Researcher: Which surface of the target does this binder cover? The target is a peptidase A2 domain-containing protein from Dreissena polymorpha, possibly just one domain of it, and the design is a 94-residue minibinder.

Target sequence: MFRVEVKLNGLVIQAVVDTAAEVTLVSDRVIAQLSAKVPVLEQVLMKTAGRGLQMNGSIVGPVTIQLGDMVFKERVYVAPIEDYMLLGLDFLKKTWSCY

Starting binder: SESELERLRKEHRESRKAMKEVIREVWREFGAETLEEALKNAEKIVKKLKKRLRELARKMPLSKNVRFFVEGILQADSPVGVIEFAAFILAQSQ

Co-folded model of the target and the binder:
Amino acid sequence: MFRVEVKLNGLVIQAVVDTAAEVTLVSDRVIAQLSAKVPVLEQVLMKTAGRGLQMNGSIVGPVTIQLGDMVFKERVYVAPIEDYMLLGLDFLKKTWSCY
Amino acid sequence: SESELERLRKEHRESRKAMKEVIREVWREFGAETLEEALKNAEKIVKKLKKRLRELARKMPLSKNVRFFVEGILQADSPVGVIEFAAFILAQSQ
């Protein structure tokens, strides 16, 4: 299991780096804990892989993601996931390619 | 300034190139050309990969973004997860 400490709008959480996740996801519980309300940009219907299940989520942001020396301002998907945050391929590809 | 940004971008390109080459060299040392082949020797490959990445970090300045990837591998305790993450890195076009 590959975990990193992240500051999301100043809140310290543990994120899971997940190369199977197409997009970066933040738990709805974590978003609710932020001291300042984050704008909801869009309501989305999300499909879970392999089961055909659908769940309601949203795109919110921008949020500030701090990882060590790096700072990102990103829109993120919010869903009722068990982990606090999944850092998906969208984030990892951007982090690897951009400077 | 523009020249400072160009220097940092060059550092990042060199860092990516160096990290990918370390991964390739370690995989070649164990005769692994594919993800499936690397998984067969995951513990041994990961042990060697971590050693080589520590050496790389000591010997050259790595860009902050590549340091994130290096440190991620160094702290990870799942050999399968590290091999999959290294494969992701090798798959990037840059």

Modeller: It covers a largely hydrophobic surface, including the target's strand residues F2, V17, L67 and M70, its helical residues L89, L92 and W96, and its terminal Y99. Every structure here is computer-generated, and every effect on binding is predicted from those structures rather than measured.

Researcher: The first step is F88I. The binder's F88, in helix 4, rests against target T19, L89, L92 and K93. What happens?

Modeller: Predicted affinity decreases sharply. Isoleucine keeps T19 and L89 but loses L92 and K93. It is still hydrophobic, so the likely problem is that a shorter, branched side chain cannot span the patch. The starting design remains the running best.

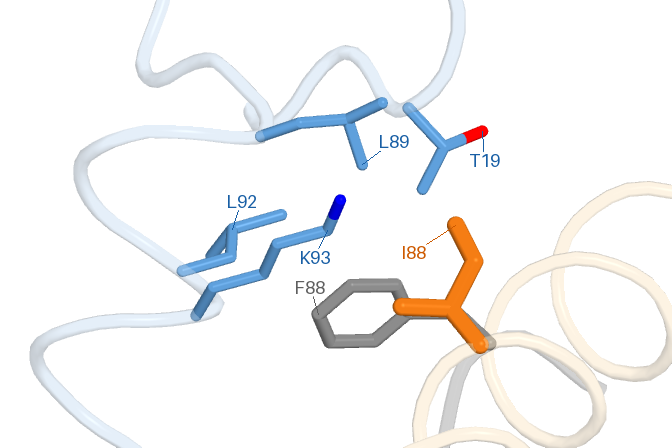
F88I with target T19, L89, L92 and K93, showing the old side chain in gray, the new in orange and target residues in blue. Dashes in these pictures mark polar contacts in a single prediction; a bond that most other predictions lack is treated as absent in the text.

Researcher: What about Q75R, in helix 3? The glutamine touches target F2 and hydrogen-bonds to the backbone of target R3.

Modeller: That is predicted to boost binding, and it joins the running best. The arginine has no stable target contact, but binder F68 gains target V4 and G68, and binder I73 meets F2, while some other contacts disappear. Any benefit may come indirectly, from how the helix settles.

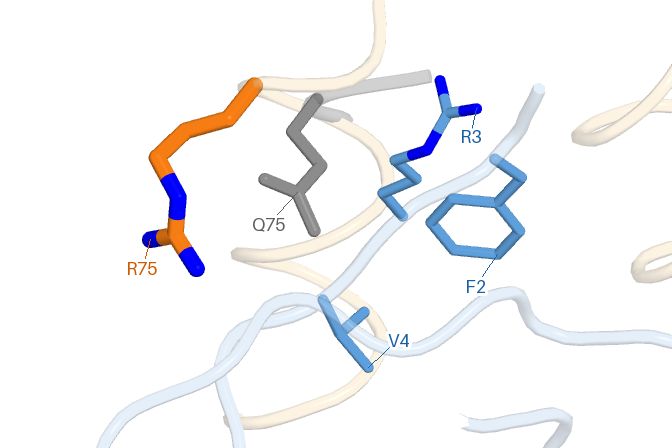
Q75R with target F2, R3 and V4.

Researcher: In the same helix, G72 only grazes target F2 and V4. How does G72A fare?

Modeller: The design is less likely to bind, by the model. Alanine sits against F2, but binder I73 loses that residue and binder F68 loses target G68. Even a methyl group may shift neighbouring contacts. Glycine stays.

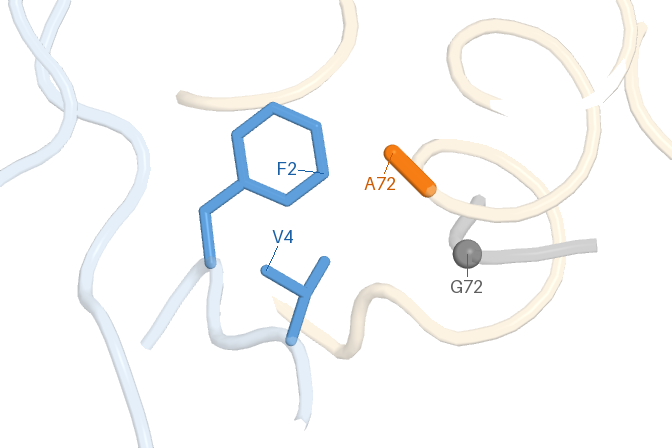
G72A beside target F2 and V4.

Researcher: And R9W, in helix 1, where the arginine lies against target Y99?

Modeller: It is predicted to diminish binding. Tryptophan also touches Y99, and its large ring finds no new partner. The contacts don't explain the decline.

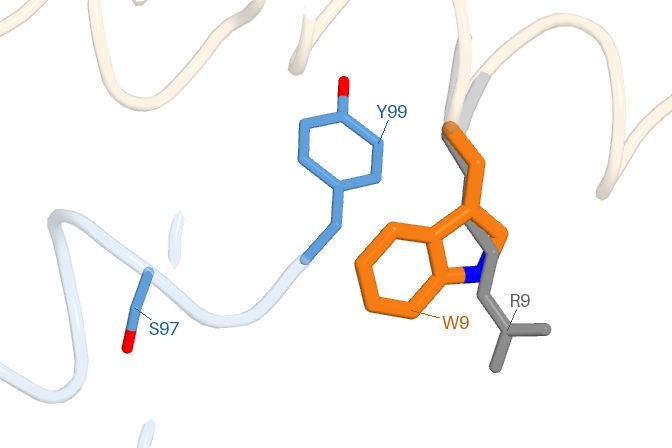
R9W with target S97 and Y99.

Researcher: The binder's F85, in helix 4, contacts target F2 and V17. What does F85H do?

Modeller: It brings a large decrease in predicted affinity. Histidine contacts target M1 and T19 instead, and the salt bridge from binder R67 to target D69 disappears. A smaller, more polar ring probably suits this hydrophobic spot poorly.

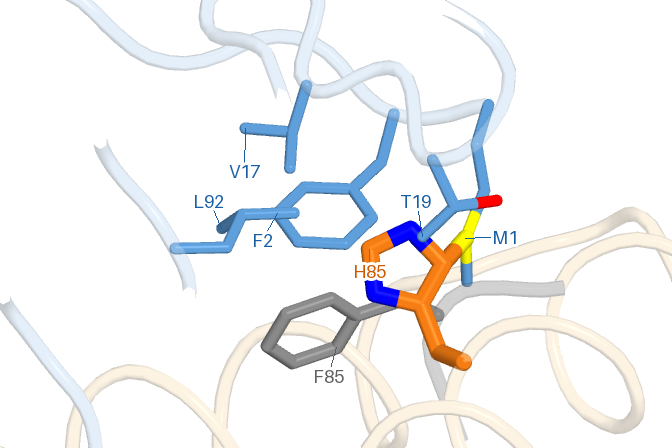
F85H among target M1, F2, V17, T19 and L92.

Researcher: How about F88K, replacing the ring that spans target T19, L89, L92 and K93?

Modeller: By the model, that design is far less likely to bind. Lysine retains only T19. Like isoleucine, it lacks the broad flat face of phenylalanine, and its positive charge may also be unwelcome near K93.

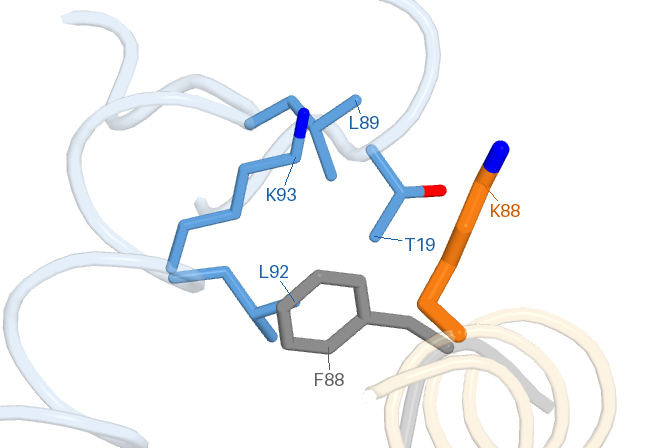
F88K with target T19, L89, L92 and K93.

Researcher: F85Y adds a hydroxyl to the ring touching target F2 and V17. What follows?

Modeller: Predicted affinity decreases, though less than with histidine. Tyrosine keeps F2 and trades V17 for target L92. Together, these edits suggest that the site prefers a ring without polar groups.

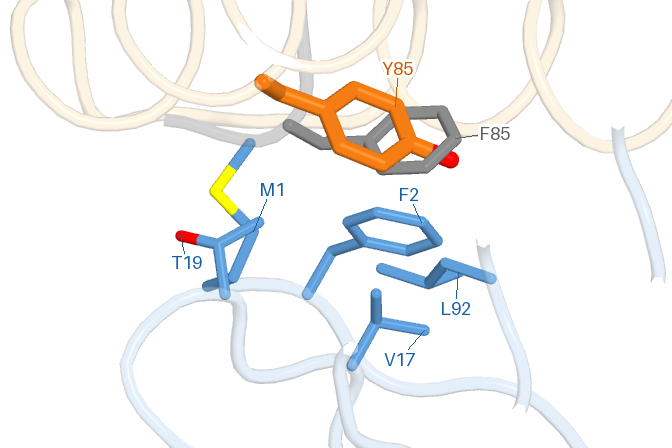
F85Y among target M1, F2, V17, T19 and L92.

Researcher: The next step combines R16L, M19Q and K64R. Binder R16 and M19 touch target W96, and R16 hydrogen-bonds to the target's S97 backbone. Binder K64 meets target D69, M70 and Y99.

Modeller: Together they are predicted to diminish binding greatly. L16 now contacts target E22 and L89, Q19 contacts target K93, and R64 keeps only M70. Helix 1 seems to have shifted away from W96, but no single edit can be blamed.

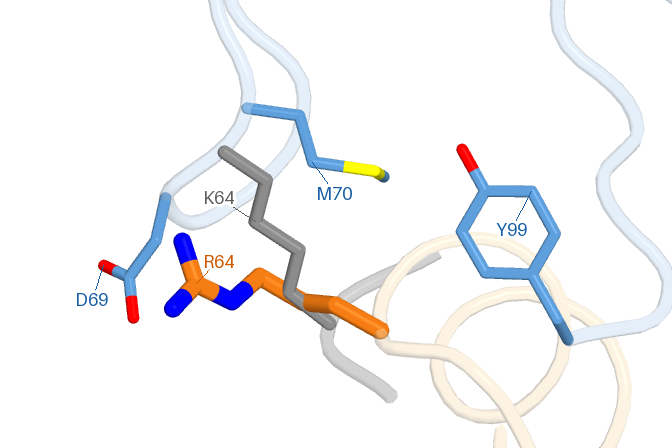
K64R with target D69, M70 and Y99.

Researcher: What about R16Y alone, replacing that arginine beside target W96 and S97?

Modeller: Predicted affinity decreases steeply. Tyrosine touches W96 without the S97 hydrogen bond, and binder N65 loses its bond to the target's C98 backbone. A bulky, rigid ring may disturb the fit around the target's tail.

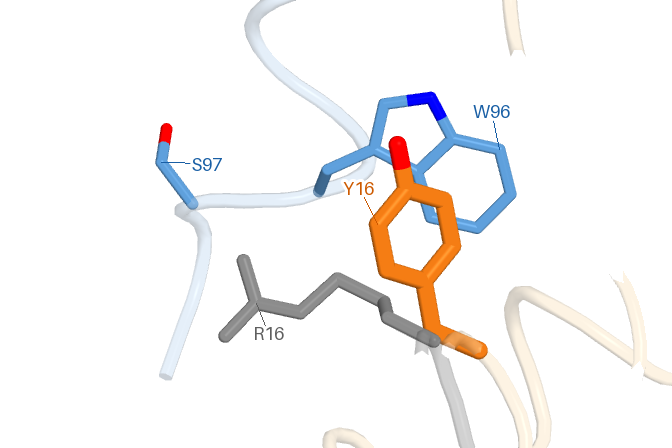
R16Y beside target W96 and S97.

Researcher: Now take F68W, S78K and I89N. Binder F68 contacts target V4, L67, G68 and M70, while S78 touches target M1 and I89 touches target W96.

Modeller: This design is much less likely to bind, by the model. It cannot be placed on the target reliably, so its contacts are unknown. Crowding at position 68 or lost hydrophobic contact at 89 is plausible, but both are conjecture.

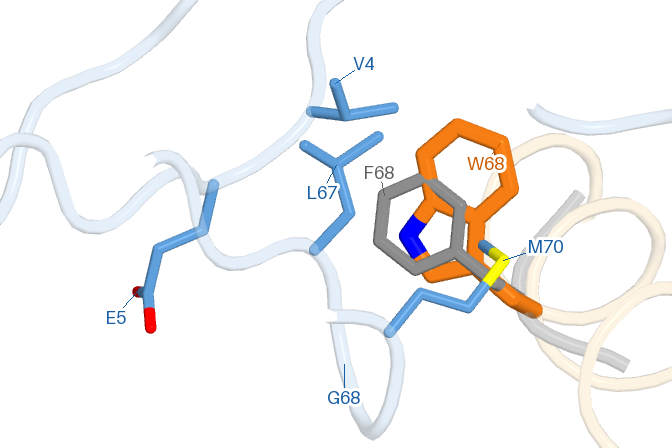
F68W with target V4, E5, L67, G68 and M70.

Researcher: What of L8I, G81M and E84H? Binder L8 leans on target Y99, while G81 and E84 just brush target F2 and T19, respectively.

Modeller: The combination is predicted to diminish binding. M81 reaches target M1 and F2, H84 still only skims T19, and I8 loses Y99. Binder R16 also loses its bond to target S97. Losses at the target's tail may outweigh gains at its other end.

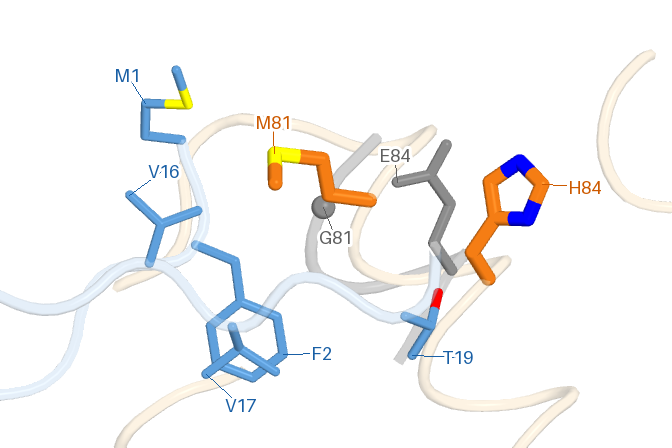
G81M and E84H with target M1, F2, V16, V17 and T19.

Researcher: Then come R16Q, A57K and G72A. Binder R16 contacts target W96 and S97, A57 in helix 2 has no lasting target contact, and G72 grazes target F2 and V4.

Modeller: Predicted affinity increases, and all three edits join Q75R in the running best. Q16 lies against W96 and hydrogen-bonds to its backbone, A72 meets F2, and K57 has no stable partner on the target. Binder H12 and K64 gain hydrogen bonds to the backbones of target C98 and V71, respectively. G72A was unfavourable alone, so its companions either outweigh it or change its effect.

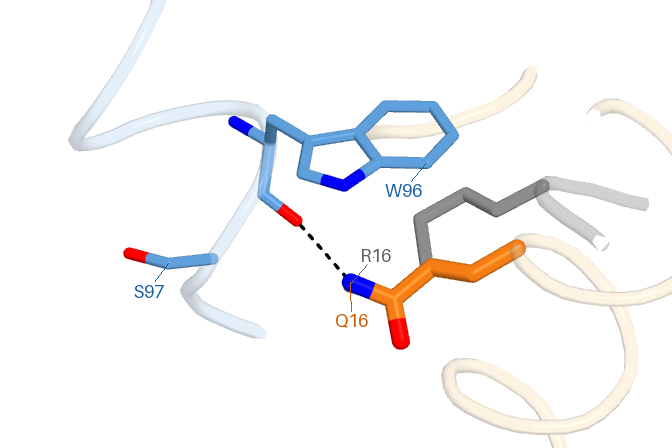
R16Q beside target W96 and S97.

Researcher: From that design, what do Q16K, M60I and R75Q do? Binder Q16 bonds to target W96, loop residue M60 has no persistent target contact, and R75 now touches target L67.

Modeller: Predicted affinity is essentially unchanged, so the running best stands. K16 touches W96 without the hydrogen bond, and I60 stays off the interface. Q75 meets target V4 and bonds to the target's E5 backbone, while binder D77 loses target R3. Gains and losses may cancel.

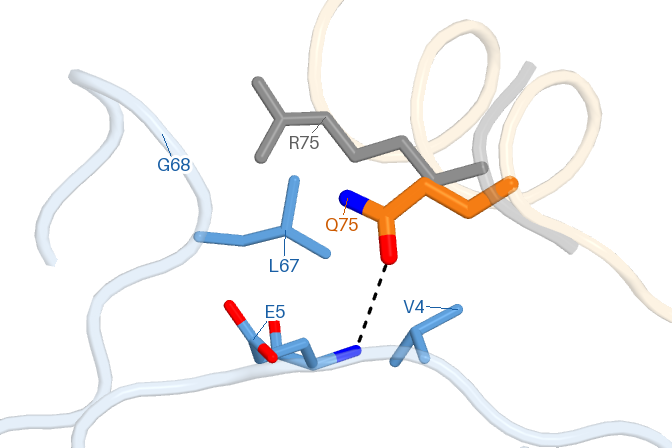
R75Q with target V4, E5, L67 and G68.

Researcher: How about R67K, R75L and G81N? Binder R67 forms a salt bridge with target D69 and touches target M70. R75 meets target L67, and G81 lightly brushes target M1 and F2.

Modeller: The model makes this design less likely to bind. K67 hardly reaches D69, L75 has no stable contact, and N81 rests on F2. Lysine keeps the charge but is shorter than arginine, which may cost the salt bridge, although that edit's share isn't isolated.

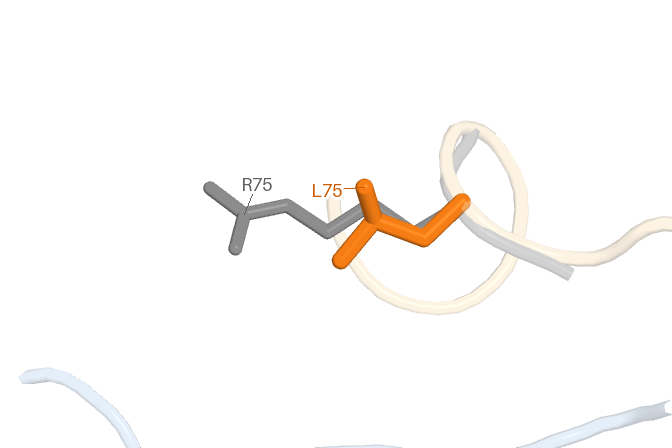
R75L, with the old binder laid onto the new pose and no target residue close enough to draw.

Researcher: And Q16K, E33K and M60I? Of the old residues, only Q16 steadily contacts the target, at W96, and the others sit in loops.

Modeller: Binding is predicted to stay about level, and the edits aren't kept. K16 again touches W96 without the hydrogen bond, while K33 and I60 make no lasting contact. That suggests the bond from position 16 is dispensable here.

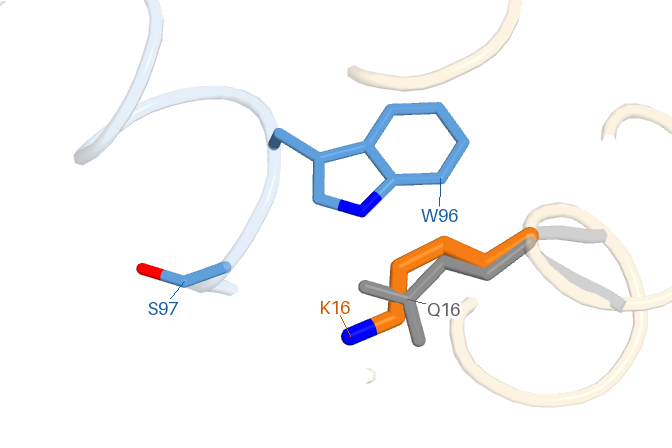
Q16K beside target W96 and S97.

Researcher: What happens with L8A, Q16M and F85I? Binder L8 now only skims target Y99, Q16 bonds to target W96, and F85 nestles among target F2, V17 and L92.

Modeller: There is a large decrease in predicted affinity. A8 touches Y99, M16 touches W96, and I85 keeps F2 and V17 but misses L92. Binder H12 also loses target C98. A cost from replacing F85 would fit the earlier steps, but the other edits may contribute.

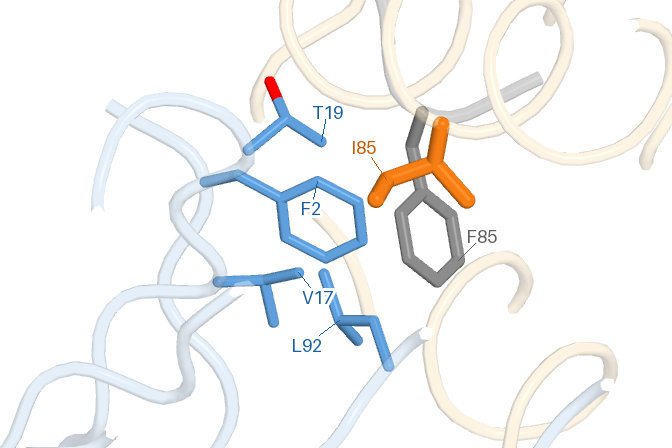
F85I with target F2, V17, T19 and L92.

Researcher: Consider L8I, F68L and R75V. Binder L8 grazes target Y99, F68 sits against target L67, F72 and F91, and R75 also touches L67.

Modeller: These are predicted to diminish binding severely. I8 contacts Y99, L68 keeps only L67, and V75 has no steady partner. Binder H12 loses its bonds to the backbones of target W96 and C98. Lost aromatic contact at position 68 is a plausible cause, though the edits can't be separated.

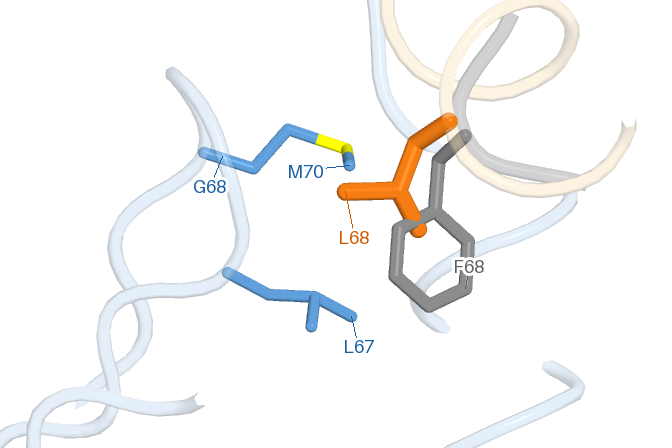
F68L with target L67, G68 and M70, the old binder laid onto the new pose.

Researcher: Which design is best overall?

Modeller: The one carrying R16Q, A57K, G72A and Q75R. By the model, it is far more likely to bind than the starting design, and its interface is predicted with confidence.

Final binder: SESELERLRKEHRESQKAMKEVIREVWREFGAETLEEALKNAEKIVKKLKKRLRELKRKMPLSKNVRFFVEAILRADSPVGVIEFAAFILAQSQ

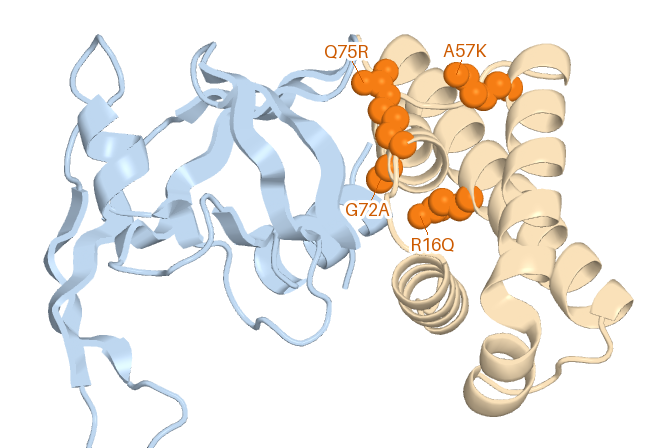
The whole final complex, with the target in pale blue, the binder in pale orange and side chains that differ from the start as orange spheres.

Researcher: So what does this target want from a binder?

Modeller: The predictions most clearly favor phenylalanine at binder positions 85 and 88, one against target F2, V17 and L92, the other across target T19, L89, L92 and K93. They also appear to favor binder F68 against target L67, F72 and F91, and binder R67 paired with target D69, though that evidence comes from combined edits.

At the target's tail, the favored design surrounds W96 with hydrophobic binder residues M19, F69 and I89, while the polar H12 and N65 hydrogen-bond to the nearby target backbone. Binder position 16 seems to suit a flexible polar side chain, such as glutamine or lysine. The value of arginine at 75 and alanine at 72 may depend on the rest of the design.

The predictions argue against polar rings at 85, isoleucine or lysine at 88, tryptophan at 9 and tyrosine at 16. Overall, they favor broad nonpolar rings on the target's hydrophobic patches, with polar side chains meeting its exposed backbone.